# Questions at the surface of a GIY-YIG domain

The target is a GIY-YIG domain-containing protein from the Patescibacteria group, and the chain shown may be one domain of a longer protein. GIY-YIG domains are best known from enzymes that cut DNA. The binder is an antibody Fv, with a heavy chain (HC) and a light chain (LC), each numbered sequentially from its first residue.

Target sequence: MCRDHWFVYMLRCADGSLYTDVTDDVEGAIHDHNNGGGTAYTRTRQPVFLTYSEEYMNRRDAQRRAASIRRLKRAEKERLLVVANLSALEGPATA

Starting design, HC then LC: VH: EVQLVESGGGLVQPGGSLRLSCAASGFTISDFRMHWVRQAPGKGLEWVASINLERGFTSYADSVKGRFTISADTSKNTAYLQMNSLRAEDTAVYYCARGAWLVYPNLILYWGQGTLVTVSS VL: DIQMTQSPSSLSASVGDRVTITCRASQSIGNNLAWYQQKPGKAPKLLIYSVIYRLSGVPSRFSGSRSGTDFTLTISSLQPEDFATYYCQQGRLKRRRRWTFGQGTKVEIK

This is the structural model for those sequences.
């Protein structure tokens, strides 16, 4: 089995906005975003902080998920983060 | 409450095989990354393997790659470690452990009490 | 591969002492650093995650800090229940995931 992990990740930018992308090295990507090696979007919104990530078996599946997240309205993205953060250590509440 | 109970440890000869089980309760195993971490007598912690059941992929330490297989049975809420071609240096207490949810995939949050595996002639 | 070098390997201290344990990562790991406490015959327990965040129920005398690739666990006033072995652990989010522990620091009563 190929063990190349790919990640969908979301960054909270300095202006409060959310940025979603795909990488095979989350910490490397964050470093680049905060040191002028990011995108046009993140370059003007430094510093950025990781606020969400998901692992995938391959790049294509990560890209599909990232595209899905980008289509969410701002309120839906914020809801995703609230659920993830409330459950960060324990997971979804038991019934 | 979250509980992890390991079983299946024991004495085995070099070259032998053993399967460890980790029965989980208080959470649904398919929602989390599961780990095996071992500790040789008097030594430090060594991560061995992990599985992300939702995404269906595994990772292994180089020291066990090709010899150990991590798996799970979601209907029994149980993770497994199949250990083949065992060596004396595999002697350790083996802990089953659960990761954290989504945002902190790097954490190893809950631990079982461990099961001893001894590989000796 | 990312190695975690922990120092000291052991230390002796008295109740009430300030204790400092250091880990150095061989590569940048960002804030993906956790600290664990282990007492003899017991499983490890998570104390601190993401460098500075205490797990619920961990006393405030435990704190963490980072300077570059150097990470520090501090116990501000050592208590009898704090005599244990402490491990740091990295889990950088990259291709070919690895979870790596430091070799441990044993804190003993003086």

The site on the target combines the strand L50 to Y56, the helix start around V26 to H31, the loops holding D4, H5, D24 and D25, and the stretch from A84 to T94. It is rich in acid, with D4, D24, D25, E27, E54, E55 and E90, but it also has greasy or aromatic spots such as F7, L50, Y52, Y56 and L89.

Every structure and every binding outcome described here is calculated by computer; none has been measured. Each mutant is compared with the template, the best design so far, and replaces it only if it is predicted to bind better. The starting design is the first template, and its modelled position on the target is unsettled, so its contacts cannot be read.

## HC S59R with LC L93F

Q: S59 sits in CDR-H2 and L93 in CDR-L3. S59R brings in a long, positive side chain, and L93F trades a greasy chain for an aromatic one. Neither old residue has a contact that can be trusted. Could this pair of substitutions weaken the interaction with the target?

A: Yes, it is predicted to weaken it, and the template stays as it was. The mutant has no settled pose either, so the contacts offer no explanation.

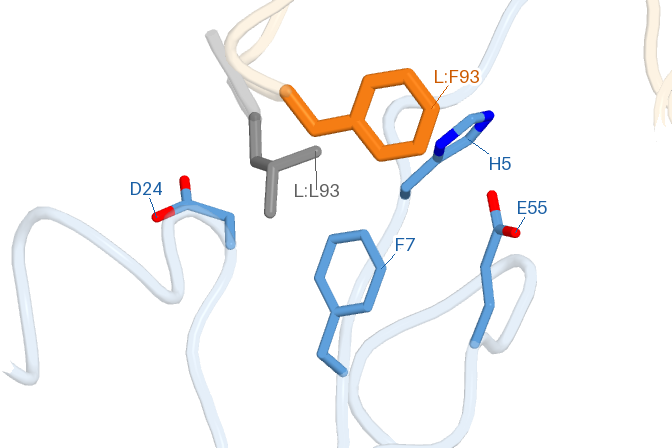
Close-up of LC L93F, with the old binder laid onto the new pose: the old side chain is gray, the new one orange, and target residues H5, F7, D24 and E55 are blue. These views use one predicted model apiece and draw its polar contacts as dashes; only those that persist from model to model count as bonds in the text.

## HC R55I, T58S and R98S

Q: R55 and T58 are in CDR-H2, and R98 opens CDR-H3. Two of the three substitutions remove a positive charge, while T58S only trims a small polar side chain. The old contacts are still unreadable. How is binding affected?

A: Negatively, according to the prediction, so the template is unchanged. No reliable pose appears, and the contacts cannot say which substitution matters. One possible reason is the loss of two positive charges facing an acidic target.

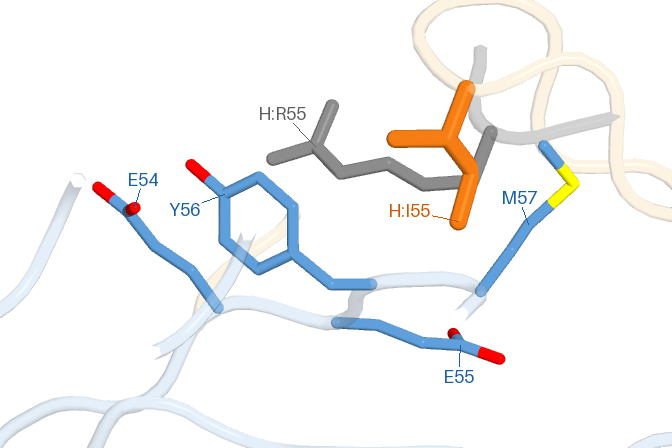
Close-up of HC R55I with target residues E54, E55, Y56 and M57.

## HC V103M with LC G30Y

Q: V103 lies in the middle of CDR-H3, and G30 is in CDR-L1. V103M lengthens a greasy side chain, and G30Y puts a large aromatic ring where there was no side chain at all. Neither old residue has a dependable contact. Consider the two together: do they raise, lower or preserve binding to the target?

A: They raise it, and by a large predicted margin. Both substitutions are carried forward in a new template, which now has a readable pose. HC M103 packs against the target's T51, and LC Y30 lies against E27, G28 and H31. Both new side chains are larger than the old ones, which probably gives the binder more surface to hold with, though the pair was never split.

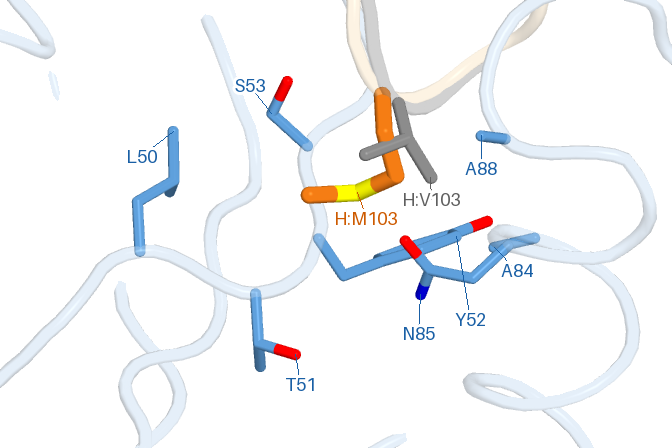
Close-up of HC V103M with target residues L50, T51, Y52, S53, A84, N85 and A88.

## HC G26L and D31G with LC L93V

Q: In CDR-H1, G26 only grazes the target's A93 and T94, and D31 only grazes P92. In CDR-L3, L93 does much more: it packs on F7, V26 and E27, and its backbone hydrogen-bonds to V26 and E27. What verdict would you give G26L, D31G and L93V for binding the target?

A: Unfavourable; predicted binding goes down, and the template stays. HC L26 still grazes T94, while G31 has no steady contact. LC V93 keeps F7, V26 and the backbone bond to V26, but loses its packing and hydrogen bond at E27. LC N32 now packs on E27, yet the salt bridge from LC R92 to E27 is gone. The weaker hold on E27 may be the reason, though three substitutions share the result.

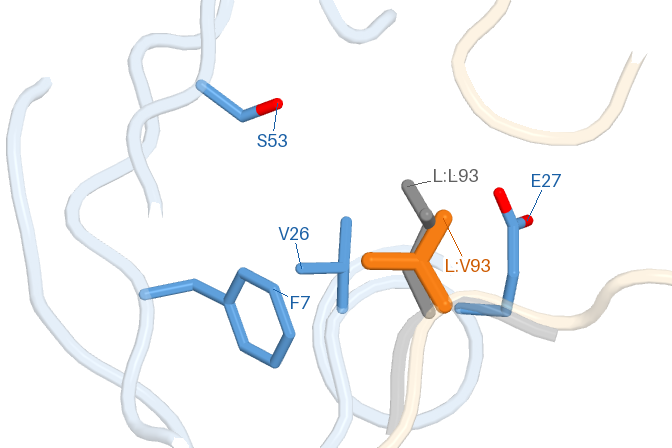
Close-up of LC L93V with target residues F7, V26, E27 and S53.

## HC L109F with LC L55F

Q: L109, near the end of CDR-H3, packs on the target's L89. L55, in CDR-L2, just reaches the same leucine. Both become phenylalanine. With these substitutions, is binding to the target tightened or loosened?

A: Loosened, by the look of the prediction, and the template is kept. Locally the contacts grow: HC F109 covers A88 and L89, and LC F55 packs on L89. HC Y104 also gains a hydrogen bond to N85, and LC Y30 touches I30. Elsewhere, HC R98 loses its hydrogen bond to the backbone of E90, HC A100 leaves L89, and HC W101 loses a backbone hydrogen bond there. The bulkier rings may cost more around L89 than they add.

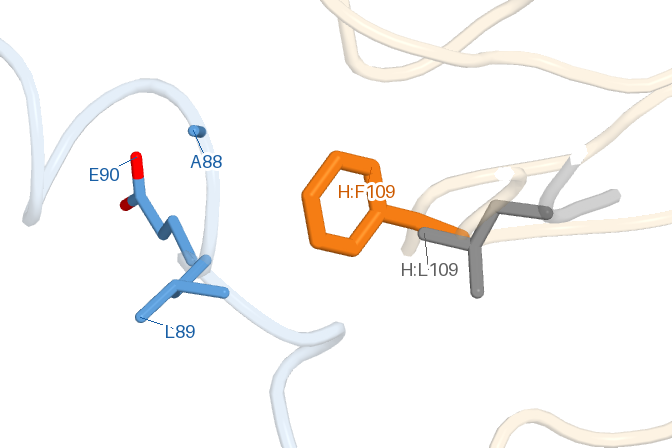
Close-up of HC L109F with target residues A88, L89 and E90.

## HC L102I with LC N32Y

Q: L102, in CDR-H3, packs on the target's A84. N32, in CDR-L1, hydrogen-bonds to E27. L102I keeps the side chain greasy but changes its shape, and N32Y replaces a small polar group with a large aromatic one. Could this mutant bind the target less well?

A: Yes, much less well, by prediction, and the template stays. The mutant has no settled pose, so its new contacts are unknown. The extra bulk at LC position 32 is one possible cause, but the pair does not separate it from L102I.

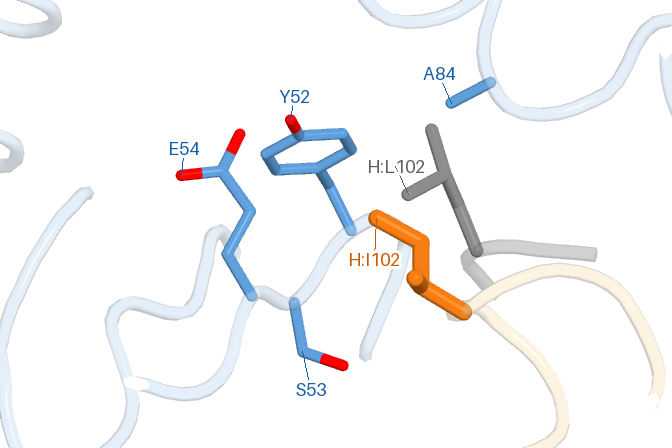
Close-up of HC L102I, with the variant laid onto the earlier design's pose and target residues Y52, S53, E54 and A84.

## HC F57L and L109P

Q: F57, in CDR-H2, packs on the target's H5, E55, Y56 and M57. L109, in CDR-H3, packs on L89. F57L swaps a ring for a smaller greasy chain, and L109P brings in a compact, rigid residue. How does the pair affect binding?

A: Positively, the model predicts, and both substitutions enter the new template. HC L57 gives up H5 but keeps E55, Y56 and M57, and HC P109 still packs on L89. HC W101 loses its backbone hydrogen bond with L89. The contacts shrink slightly, if anything, so they do not explain the gain.

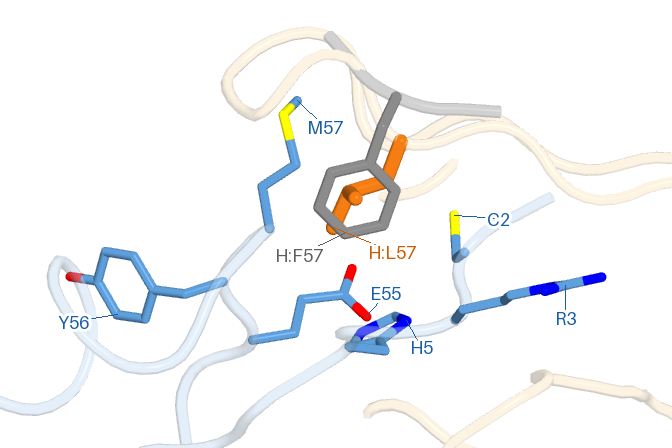
Close-up of HC F57L with target residues C2, R3, H5, E55, Y56 and M57.

## HC R33K and L107V

Q: R33, in CDR-H1, forms a salt bridge with the target's E55. L107, in CDR-H3, has a light touch on L89. R33K keeps the positive charge, and L107V shortens a greasy side chain. Does the mutant raise, lower or preserve binding to the target?

A: It lowers it, according to the prediction, and the template remains. HC K33 still pairs with E55, so a lost charge is not the answer. HC V107 no longer has steady contact with the target, HC W101 comes away from A84, and LC Y30 trades G28 and H31 for I30. The thinner greasy contact may contribute.

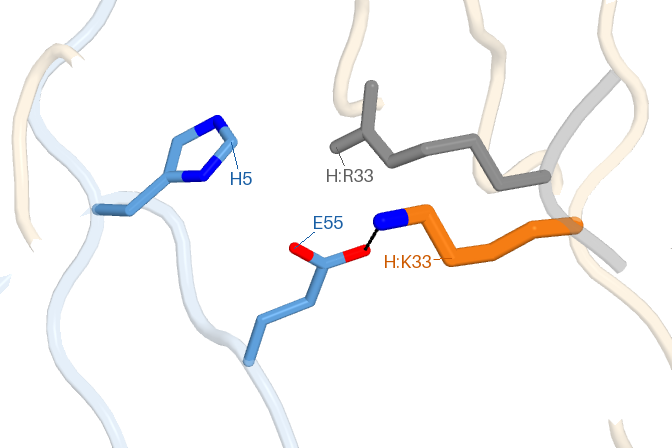
Close-up of HC R33K with target residues H5 and E55.

## HC R55S and L107W

Q: In the template, the side chain of R55 hydrogen-bonds to the backbone of the target's E55 and to Y56, and also packs on Y56. L107 makes its light contact with L89. R55S leaves a short, uncharged group, and L107W a very large aromatic one. What is the verdict on this mutant?

A: Unfavourable; binding is predicted to fall, and the template stays. HC S55 only grazes E55 and M57, and HC W107 finds no steady contact. Serine is probably too short, and lacks the charge, to do arginine's work beside this acidic strand.

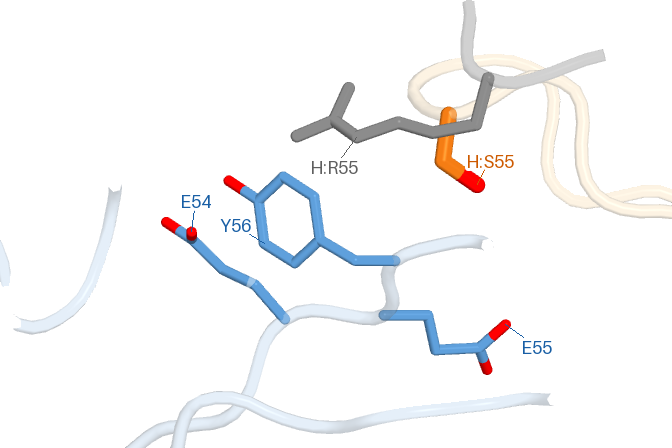
Close-up of HC R55S with target residues E54, E55 and Y56.

## HC D31E with LC N32T

Q: HC D31 brushes the target's P92, and LC N32 hydrogen-bonds to E27. D31E keeps the negative charge on a longer chain, while N32T exchanges one small polar residue for another. Is binding tightened or loosened?

A: Loosened, the prediction suggests, so the template is unchanged. HC E31 has no steady contact. LC T32 packs on E27 but no longer hydrogen-bonds to it, and that lost bond is a plausible reason for the drop.

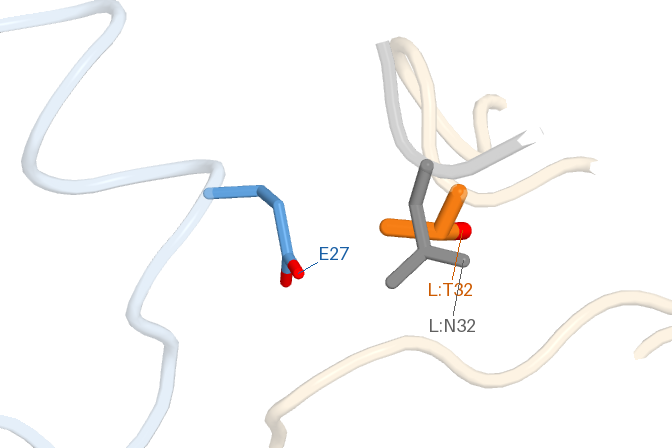
Close-up of LC N32T with target residue E27.

## HC M103E with LC L93F and R95N

Q: In this template, HC M103 lightly touches the target's L50, T51, N85 and A88. LC L93 packs on F7, V26 and E27, with backbone hydrogen bonds to V26 and E27. LC R95 holds D24 by a salt bridge and a backbone hydrogen bond. Could M103E, L93F and R95N together weaken the interaction?

A: They likely do, by prediction, and the template stays. HC E103 sits near E55, a like charge. LC F93 keeps both hydrogen bonds but not its packing on E27, and LC N95 touches D4 but loses the salt bridge to D24. HC R98 gains a salt bridge with E90, while HC N52 and R55 lose hydrogen bonds at E55. Adding a negative charge and removing a positive one probably suits this acidic surface poorly.

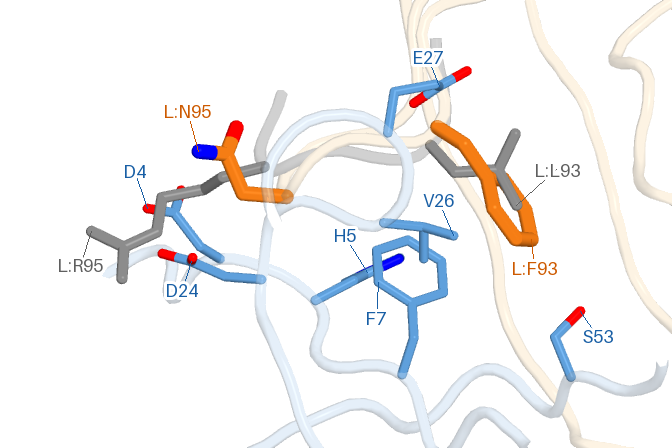
Close-up of LC L93F and R95N with target residues D4, H5, F7, D24, V26, E27 and S53.

## HC P109A with LC R95K

Q: HC P109 packs on the target's L89, and LC R95 pairs with D24 as before. P109A shrinks a greasy side chain, and R95K swaps one positive residue for another. How does binding respond?

A: It doesn't, really; the prediction is about level, and the template is kept. HC A109 loses steady contact, and HC W101 leaves V83. LC K95 keeps the salt bridge and backbone bond to D24, packs on D4 and D24, and adds a backbone bond with H5. The retained positive charge may help to offset the smaller greasy contact.

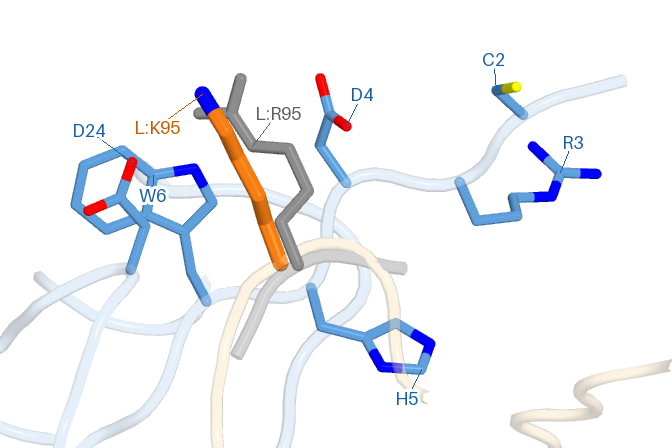
Close-up of LC R95K with target residues C2, R3, D4, H5, W6 and D24.

## HC L102F with LC Y30S and R92T

Q: HC L102 now packs on the target's Y52, and its backbone hydrogen-bonds to S53. LC Y30 lies against E27, G28 and H31. LC R92 forms salt bridges with D25 and E27 and packs on E27. Consider L102F, Y30S and R92T: is binding raised, lowered or preserved?

A: Lowered, and greatly, by prediction; the template stays. No settled pose remains to show new contacts. Serine lacks tyrosine's ring and threonine lacks arginine's charge, so both light-chain losses are plausible causes, but the three substitutions cannot be told apart.

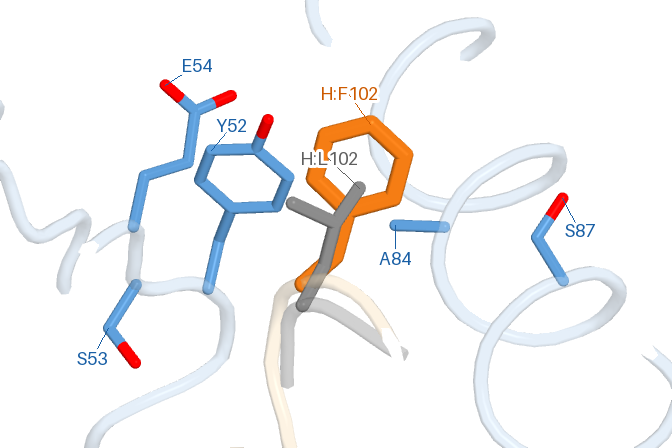
Close-up of HC L102F with target residues Y52, S53, E54, A84 and S87.

## HC R98K with LC Y30N

Q: The side chain of HC R98 hydrogen-bonds to the backbone of the target's L89 and E90. LC Y30 still covers E27, G28 and H31. R98K keeps the positive charge, and Y30N replaces the ring with a small polar group. What verdict does this mutant earn?

A: Strongly unfavourable; binding is predicted to drop a long way, and the template is retained. Again there is no settled pose. The missing aromatic surface at LC position 30 is a likely contributor, though R98K may matter too.

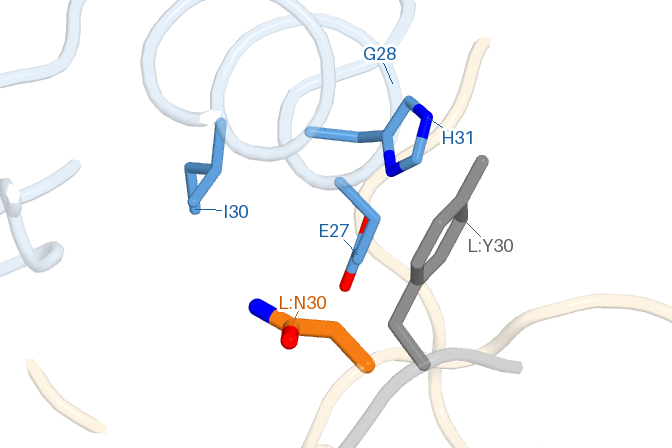
Close-up of LC Y30N with target residues E27, G28, I30 and H31.

## HC I29F, W101G and P105D

Q: I29, in CDR-H1, has no steady contact. W101, in CDR-H3, packs on the target's V83, A84, A88, G91 and P92, and shares a backbone hydrogen bond with A88. P105, also in CDR-H3, grazes S53. The mutant gains a ring at 29, loses the whole tryptophan side chain at 101 and gains a negative charge at 105. Is binding tightened or loosened?

A: Tightened, and by a large predicted margin, so all three substitutions join the new template. HC F29 and G101 make no steady contact, and HC D105 sits near the like-charged E55. The binder's own E54 also comes close to the target's E54. The visible gain is at HC M103, which now packs on L50 and Y52. That hardly accounts for so large a change, and no single substitution can take the credit.

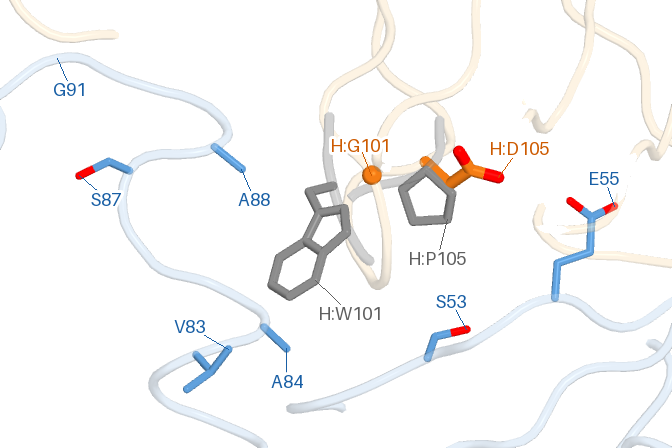
Close-up of HC W101G and P105D with target residues S53, E55, V83, A84, S87, A88 and G91.

## HC F32Y and Y110N

Q: F32, in CDR-H1, skims the target's A88. Y110, at the end of CDR-H3, skims A88 and L89. F32Y adds a polar group to a ring, and Y110N removes a ring. Could the mutant lose binding?

A: Unlikely; it is predicted to stay similar, and the template is kept. Neither new residue has steady contact, and LC R97 shifts its packing from H5 to E55. The old contacts were slight, so there was probably little to lose.

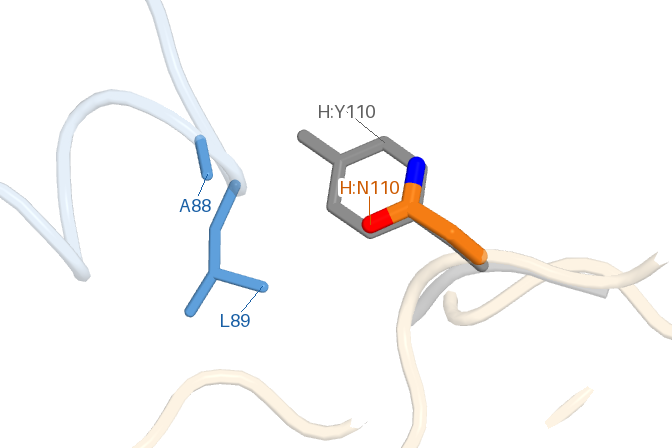
Close-up of HC Y110N with target residues A88 and L89.

## The final design

The best design overall is the template that carries HC I29F, F57L, W101G, V103M, P105D and L109P with LC G30Y. It is predicted to bind far better than the starting design.

Final design, HC then LC: VH: EVQLVESGGGLVQPGGSLRLSCAASGFTFSDFRMHWVRQAPGKGLEWVASINLERGLTSYADSVKGRFTISADTSKNTAYLQMNSLRAEDTAVYYCARGAGLMYDNLIPYWGQGTLVTVSS VL: DIQMTQSPSSLSASVGDRVTITCRASQSIYNNLAWYQQKPGKAPKLLIYSVIYRLSGVPSRFSGSRSGTDFTLTISSLQPEDFATYYCQQGRLKRRRRWTFGQGTKVEIK

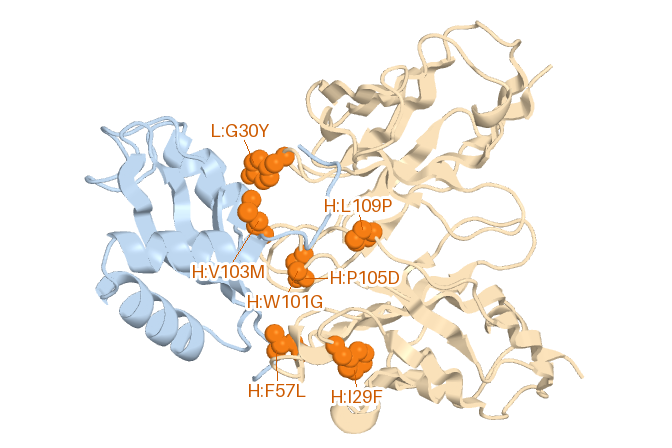
The whole final complex, with the target pale blue, the binder pale orange and the side chains that differ from the start shown as orange spheres.

## What this target wants from a binder

Every mutant here combines substitutions, so these lessons are what the predictions favor, not isolated effects.

The acidic patches favor positive side chains. In the final model, HC R33 and R55 and LC R97 serve E54 and E55, while LC R92 and R95 serve D24, D25 and E27. At HC 55, isoleucine and serine both appear in weaker mutants. At LC 95, lysine appears in a level one and asparagine in a weaker one. Charge alone is not always enough: HC R33K keeps its salt bridge in a mutant that still falls.

The helix around E27 favors an aromatic ring at LC 30 and a small hydrogen-bonding residue at LC 32, where asparagine outlasts tyrosine and threonine. Leucine at LC 93 outlasts phenylalanine and valine.

The strand and L89 favor fitted greasy side chains: methionine at HC 103, and leucine at HC 102 and 107. HC 109 accepts proline, with alanine about level and phenylalanine in a weaker mutant.

It seems wise to avoid stripping positive charge, removing the ring at LC 30 or placing glutamate at HC 103. Yet D105 sits near E55 in the best design, so a nearby acid is a caution, not a ban. Nor is more contact always better, since that design also gave up the broad packing of W101.